# Mutating a nanobody against a C-terminal sorting domain

The target was a secretion system C-terminal sorting domain-containing protein from Candidatus Coatesbacteria bacterium RBG_13_66_14, possibly just one domain of it. The site lay across its β-strands and an adjoining loop, with hydrophobic side chains next to a pair of arginines.

Target sequence: MNFPGPRGKLALSVYPSPASGSFTVDYTLPVDGRISISLYDLSGRRVATLLDEETAAGRHELTYDASPLLPGVYLVHFDTDAGSLTRRVVVAR

Starting nanobody: QVQLQESGGGLVQAGGSLKLSCTASGLTFSEYGFGWFRQIARKKREFVASIGRSGSNTNYLDSVKGRFIISRDDAKNTLYLQMNSLKPEDTAVYYCAAGDEDFLLYLEIAYSYWGQGTQVTVSS

The predicted pose of the binder on its target:
Amino acid sequence: MNFPGPRGKLALSVYPSPASGSFTVDYTLPVDGRISISLYDLSGRRVATLLDEETAAGRHELTYDASPLLPGVYLVHFDTDAGSLTRRVVVAR
Amino acid sequence: QVQLQESGGGLVQAGGSLKLSCTASGLTFSEYGFGWFRQIARKKREFVASIGRSGSNTNYLDSVKGRFIISRDDAKNTLYLQMNSLKPEDTAVYYCAAGDEDFLLYLEIAYSYWGQGTQVTVSS
């Protein structure tokens, strides 16, 4: 494809919160590029890498199985060449 | 496009004061928490102060508590850091940052947008 322009603004949503088993990461990338999505705990330690790959511009989603995580508050961090966004998610039971 | 621009840095004698400003554009200021970080030469960038949405939940690095005051003026889209009783060890490049979550603002990963930095030099 030879249409390299953005496919929307950089965006990140995480739901449901609280999540009791899994949560969805809904993300929008304005321009093709390599991205990462990671999960951090309250101490700032990365507890998971959800995605790290070349991604086409546009809207995407992934579902992450949070059942191995201890209940608590986490940050989902979406990192791209166009910038980064962070959203909290509460993992319950 | 979001832009953060720091100003107000400079050279000051030990014991003196400076007030830093950070003007934000391209965002809805009231929806963001903000922080100040500093980079001392040859060291990791460190947290200095943060302020939550609506001016709630201020936090400070222990060594600046009582000397530095973070504040925000949402009508002017401007974040401030009043720095009093300055010491030579406060010499650093100071950065403002905006986080779209009002949570864990002492961590760099909480912030989506960063300014270019302003130099503060405190002479003895």

All structures and binding effects here were computed, and none was measured experimentally. Numbering is sequential along each chain, with no antibody scheme applied.

The starting binder engaged through CDR3. Its D100 and E101 formed salt bridges with target R87 and R88, while its F103, L104, L107 and I109 packed over a surface including target Y40, L42, G44, V73 and L75. Binder Y106 and S112 hydrogen-bonded to the target backbone. Each variant was built on the running best and compared with it.

## L104->Y

With L104->Y in place, predicted binding rose. The leucine had packed against target L42 and L75; tyrosine kept both and reached V73 and R88 as well, so the larger ring probably covered the hydrophobic patch more fully. Elsewhere, binder I109 picked up target H77 and binder F103 let go of V73. This variant became the running best.

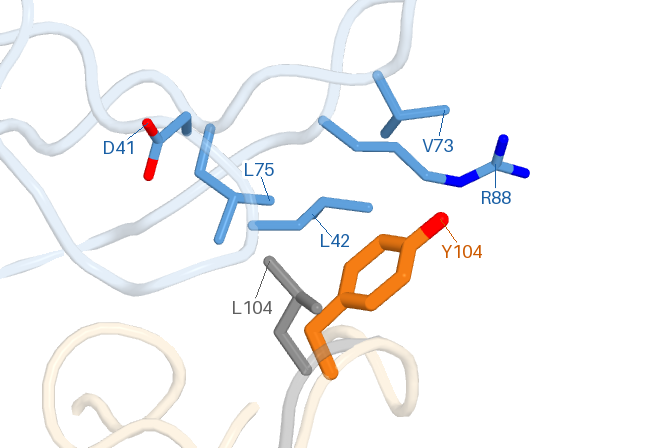
L104->Y beside target L42, V73, L75 and R88, with the old side chain gray, the new one orange and target residues blue. In every panel, a dashed line is a polar contact in that particular model; the description keeps to bonds found in a majority of the models.

## I109->N

The sequence containing I109->N was predicted to bind far more loosely, and no reliable pose emerged. Isoleucine had rested on target Y40, L75 and H77 while its backbone hydrogen-bonded to T86. A polar amide was presumably a poor substitute for hydrocarbon on that surface.

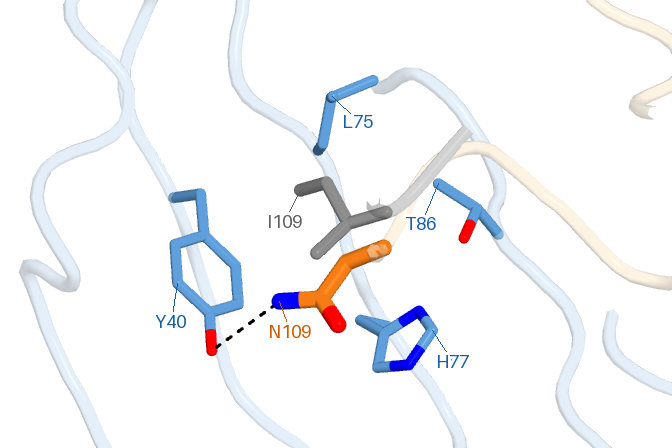
I109->N with target Y40, L75, H77 and T86.

## E101->I

All told, the E101->I variant was predicted to bind more strongly, and it became the running best. In the Y104 background the glutamate no longer showed its original salt bridge and only grazed target T86 and R87. Isoleucine did the same, so the contacts did not explain the gain.

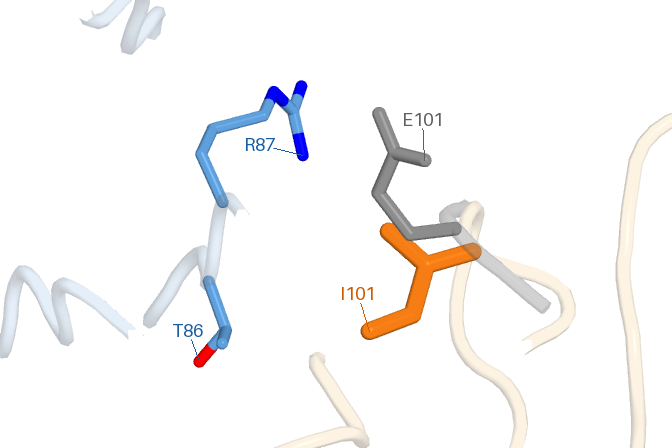
E101->I near target T86 and R87.

## Y104->N

Y104->N rendered the modelled binder less sticky toward the target. Where tyrosine had covered target L42, V73, L75 and R88, asparagine only brushed L42 and L75. Binder F103 gained a contact with L75, but that apparently could not make up for a short, polar side chain over a greasy patch.

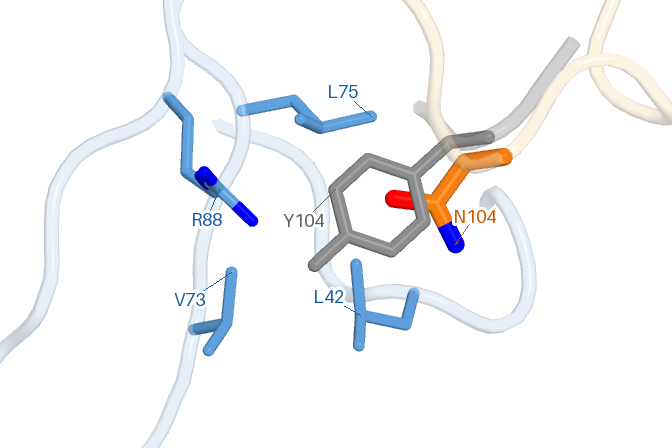
Y104->N with target L42, V73, L75 and R88.

## Y106->W

When Y106->W went into the binder, predicted affinity fell. Tyrosine had hydrogen-bonded to the backbone of target L42, whereas tryptophan made no consistent contact. The indole probably could not put a donor where the phenolic hydroxyl had been.

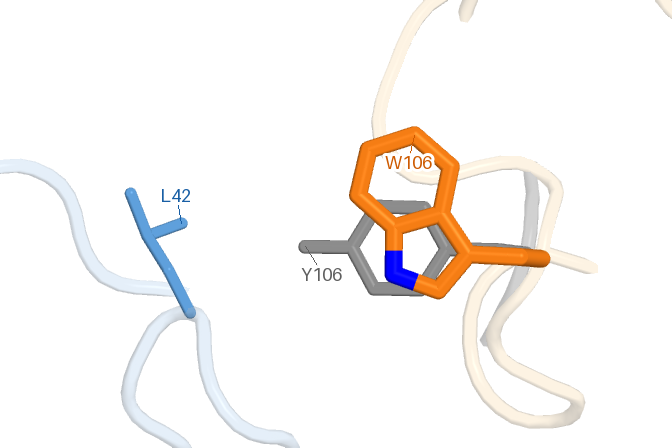
Y106->W beside target L42.

## A110->I and Y111->R

In the variant combining A110->I and Y111->R, the computed association was far weaker than in the running best, with no dependable pose. Alanine had only skimmed target T86, and the backbone of Y111 had hydrogen-bonded to target S84. Either β-branching at 110 or a positive charge at 111 might have upset this stretch, but their effects could not be separated.

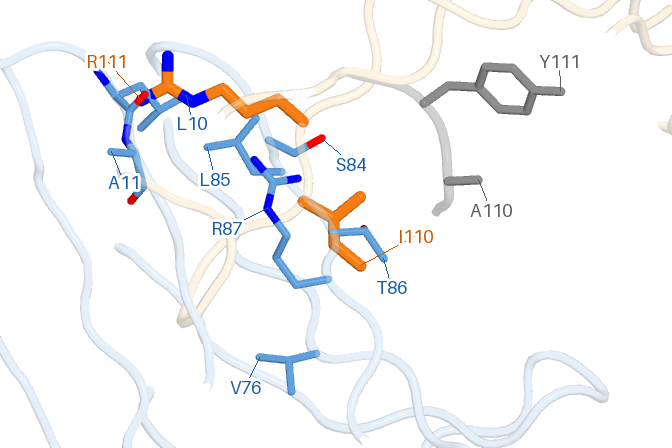
A110->I and Y111->R laid onto the earlier design's pose, with target residues including S84, L85, T86 and R87.

## F103->Y and A110->M

With F103->Y and A110->M in place, predicted binding rose, and both were carried forward. Tyrosine packed on target R88 as phenylalanine had. Methionine reached target L75 and T86, where alanine had made only glancing contact with T86. Binder I101 also settled against R87, while Y104 lost R88 and L107 lost G44. The flexible methionine plausibly filled unused space, though neither mutation was tested alone.

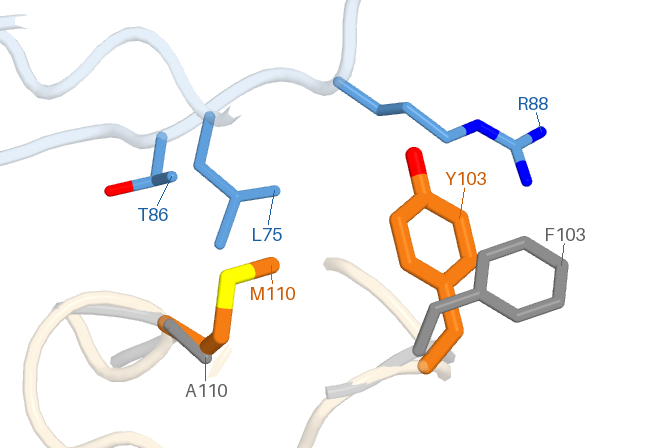
F103->Y and A110->M with target L75, T86 and R88.

## Y111->H

The sequence containing Y111->H was predicted to bind far more loosely and could not be placed with confidence. In this background tyrosine had scarcely touched target S84, so direct contacts offered little explanation. Its ring may have supported the shape of CDR3 instead.

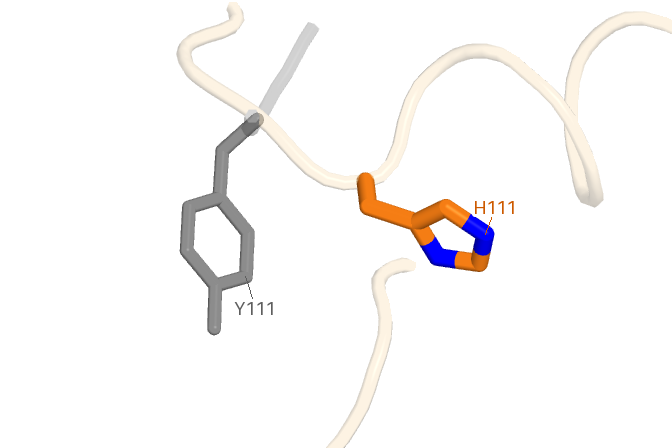
Y111->H, with no target residue close enough to be drawn.

## D100->Y

All told, the D100->Y variant was predicted to bind much more weakly. The aspartate's salt bridge to target R87 disappeared, tyrosine found no lasting contact, and binder I101 lost its packing on R87 too. The charge pair had probably anchored this end of the loop.

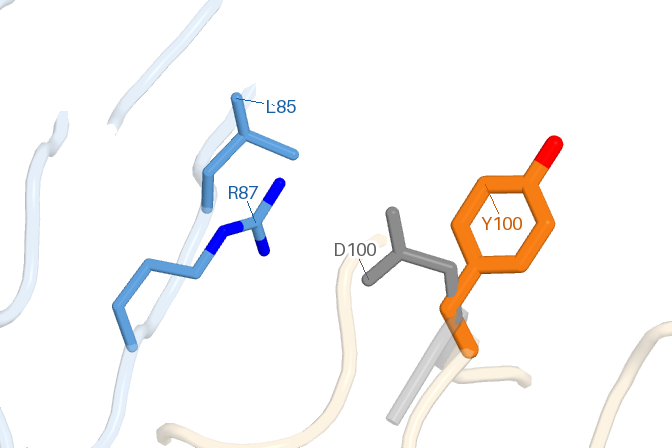
D100->Y near target L85 and R87.

## Y104->V and Y106->L

Together, Y104->V and Y106->L left the modelled binder far less sticky, with no trustworthy pose. Y104 had covered target L42, V73 and L75, and Y106 had bonded to the L42 backbone. Valine has less reach and leucine has no side-chain donor, so both could have contributed, in unknown proportion.

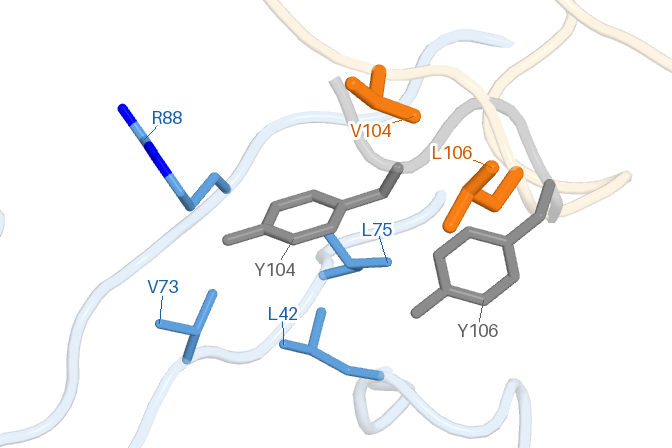
Y104->V and Y106->L laid onto the earlier design's pose, with target L42, V73, L75 and R88.

## L107->Y

When L107->Y was introduced, predicted affinity fell steeply and the binder's placement became uncertain. Leucine had by then been packing against target L42. The longer, rigid ring may not have fitted beside that target loop.

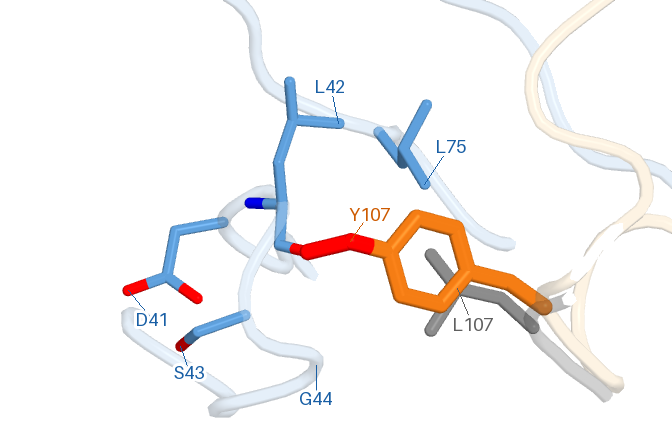
L107->Y with target D41, L42, S43, G44 and L75.

## Y111->L

In the Y111->L variant, the computed association was weaker than in the running best. Tyrosine's marginal touch on target S84 gave way to no persistent contact, which hardly accounted for the loss. Leucine cost less than histidine had, consistent with a structural role that needed hydrophobic bulk.

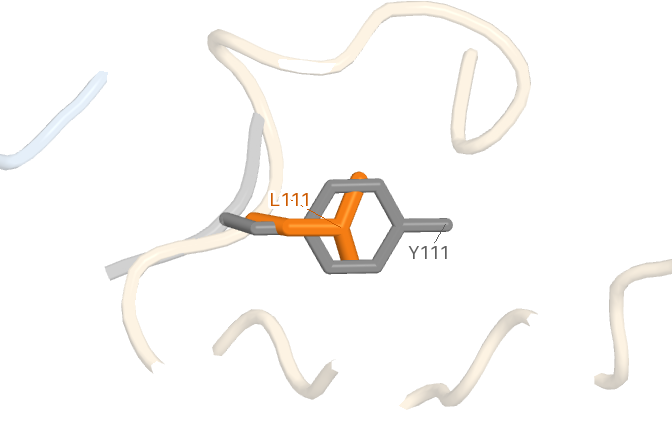
Y111->L, with no target residue near enough to be shown.

## D100->T and I109->S

With D100->T and I109->S in place, predicted binding fell sharply, and no convincing pose remained. Threonine removed the charge that paired with target R87, and serine removed the bulk that lay on target Y40, L75 and H77. Both positions had been sensitive to other single mutations, so either change might have sufficed.

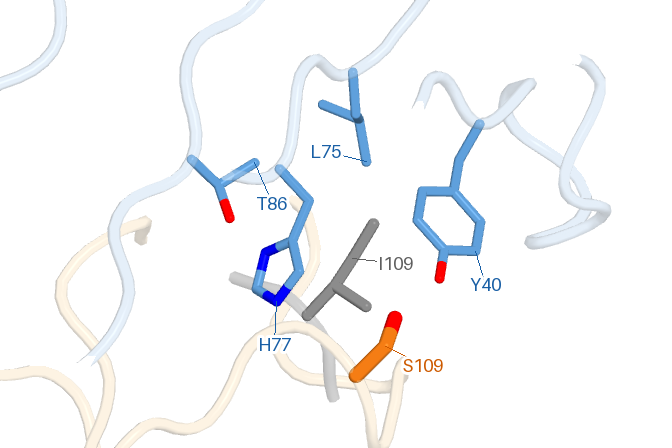
I109->S, one of the two mutations, with target Y40, L75, H77 and T86.

## I101->E

The sequence containing I101->E was predicted to bind more tightly and became the running best. Glutamate kept isoleucine's packing on target R87 and added a salt bridge to it. Binder Y103 also gained packing on L75 and a hydrogen bond to the R88 backbone.

This undid an earlier favorable mutation, but Y103 and M110 had arrived in between. They may have positioned the loop so that a carboxylate, previously unpaired, could now reach R87.

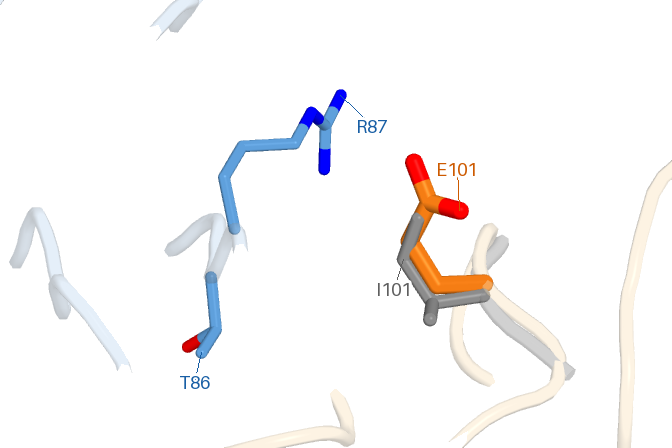
I101->E beside target T86 and R87.

## N57->S

All told, the N57->S variant was predicted to bind about as well as the running best, and it was not kept. Neither side chain at this CDR2 position made sustained contact with the target, which probably explained the indifference.

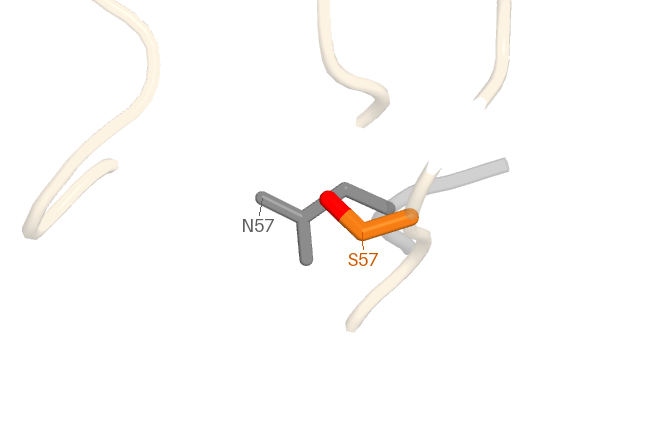
N57->S, with no target residue within drawing distance.

## M110->Y

M110->Y made the modelled binder much less sticky and left its pose unresolved. Methionine had lain against target L75 and T86. Since the small alanine had been tolerated here, the likelier problem was a rigid ring crowding a space that a flexible chain could adapt to.

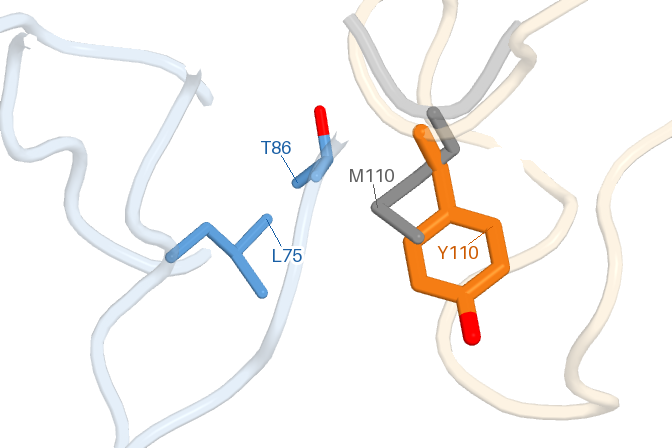
M110->Y with target L75 and T86.

## L107->Q

When L107->Q went in, predicted affinity dropped sharply. Glutamine traded leucine's packing on target L42 for a hydrogen bond to its backbone and packing on L75. Binder I109 gained packing on T86, while Y103 lost L75. These contacts did not readily explain so large a loss; perhaps the new bond failed to repay the cost of desolvating an amide.

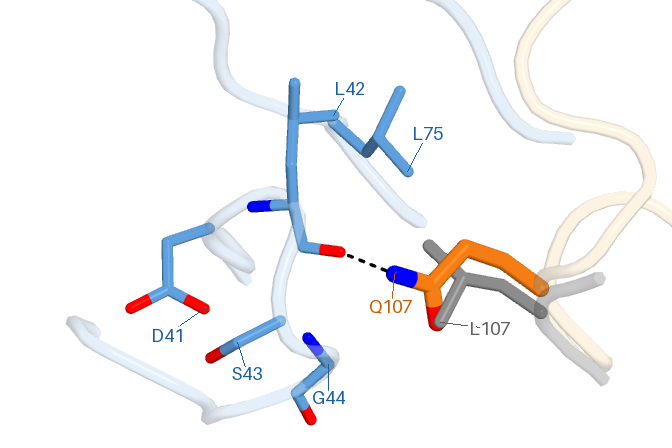
L107->Q with target D41, L42, S43, G44 and L75.

## L107->A

In the L107->A variant, the computed association was far weaker than in the running best. Alanine lost hold of target L42, binder Y106 lost its bond to the L42 backbone, and both Y103 and I109 came off L75, although Y104 regained R88. With aromatic, polar and small replacements all costly, leucine seemed to supply a fit that also braced its neighbors.

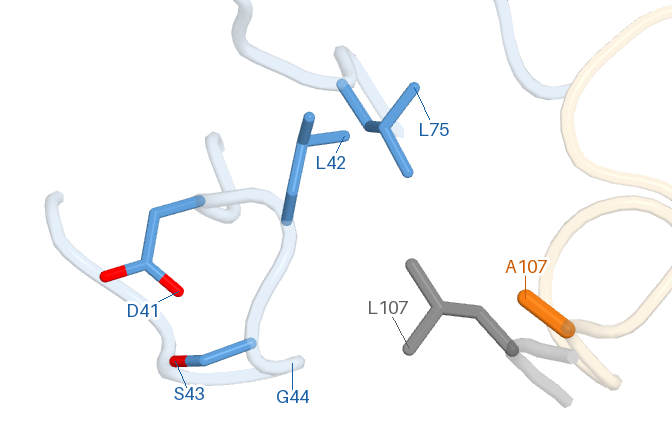
L107->A with target D41, L42, S43, G44 and L75.

## Y104->F

With Y104->F in place, predicted binding stayed about level, and tyrosine was retained. Phenylalanine packed on the same target residues, L42, V73 and L75. That suggested the ring did the work and the hydroxyl added little.

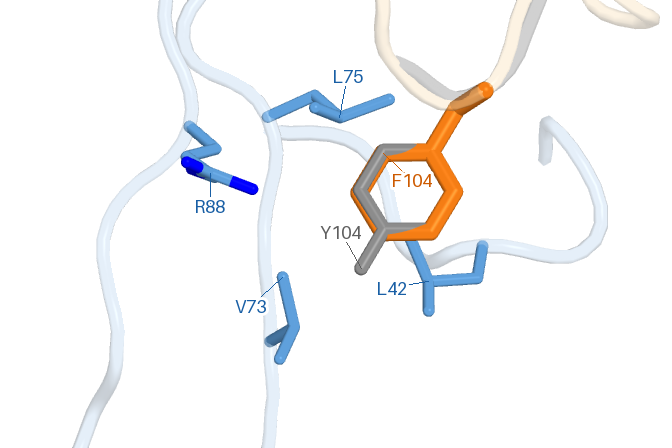
Y104->F with target L42, V73, L75 and R88.

## The final design

The best design overall emerged from the I101->E variant. It differed from the start by F103->Y, L104->Y and A110->M, had a confidently modelled interface, and was predicted to bind far better.

Final sequence: QVQLQESGGGLVQAGGSLKLSCTASGLTFSEYGFGWFRQIARKKREFVASIGRSGSNTNYLDSVKGRFIISRDDAKNTLYLQMNSLKPEDTAVYYCAAGDEDYYLYLEIMYSYWGQGTQVTVSS

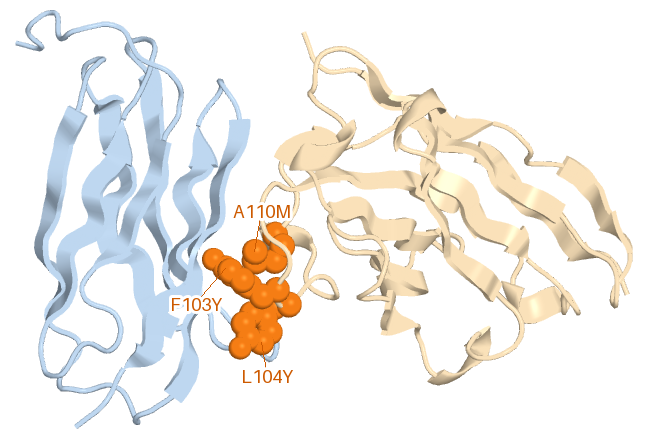
The whole final complex, with the target pale blue, the binder pale orange and side chains that differ from the start as orange spheres.

## What this target wants from a binder

The predictions favored a CDR3 that covered the target's hydrophobic patch with well-fitted side chains. That meant tyrosine or phenylalanine at binder 104 over target L42, V73 and L75, leucine at 107 against L42, and isoleucine at 109 on Y40, L75 and H77. Methionine at 110, against L75 and T86, and tyrosine at 103, against L75 and R88, were favored as a pair.

Around that core, the predictions favored aspartate at binder 100 facing target R87, joined by glutamate at 101 once Y103 and M110 were present. Hydrogen bonds ran from binder Y103, Y106 and S112 to the backbone of target R88, L42 and S84, respectively, and from the I109 backbone to H77 and T86.

The predictions argued against polar amides at 104, 107 or 109, tyrosine at 107 or 110, alanine at 107, tryptophan at 106, and losing the charge at 100. They also favored keeping Y111, which tolerated no tested replacement despite its slight contact with the target.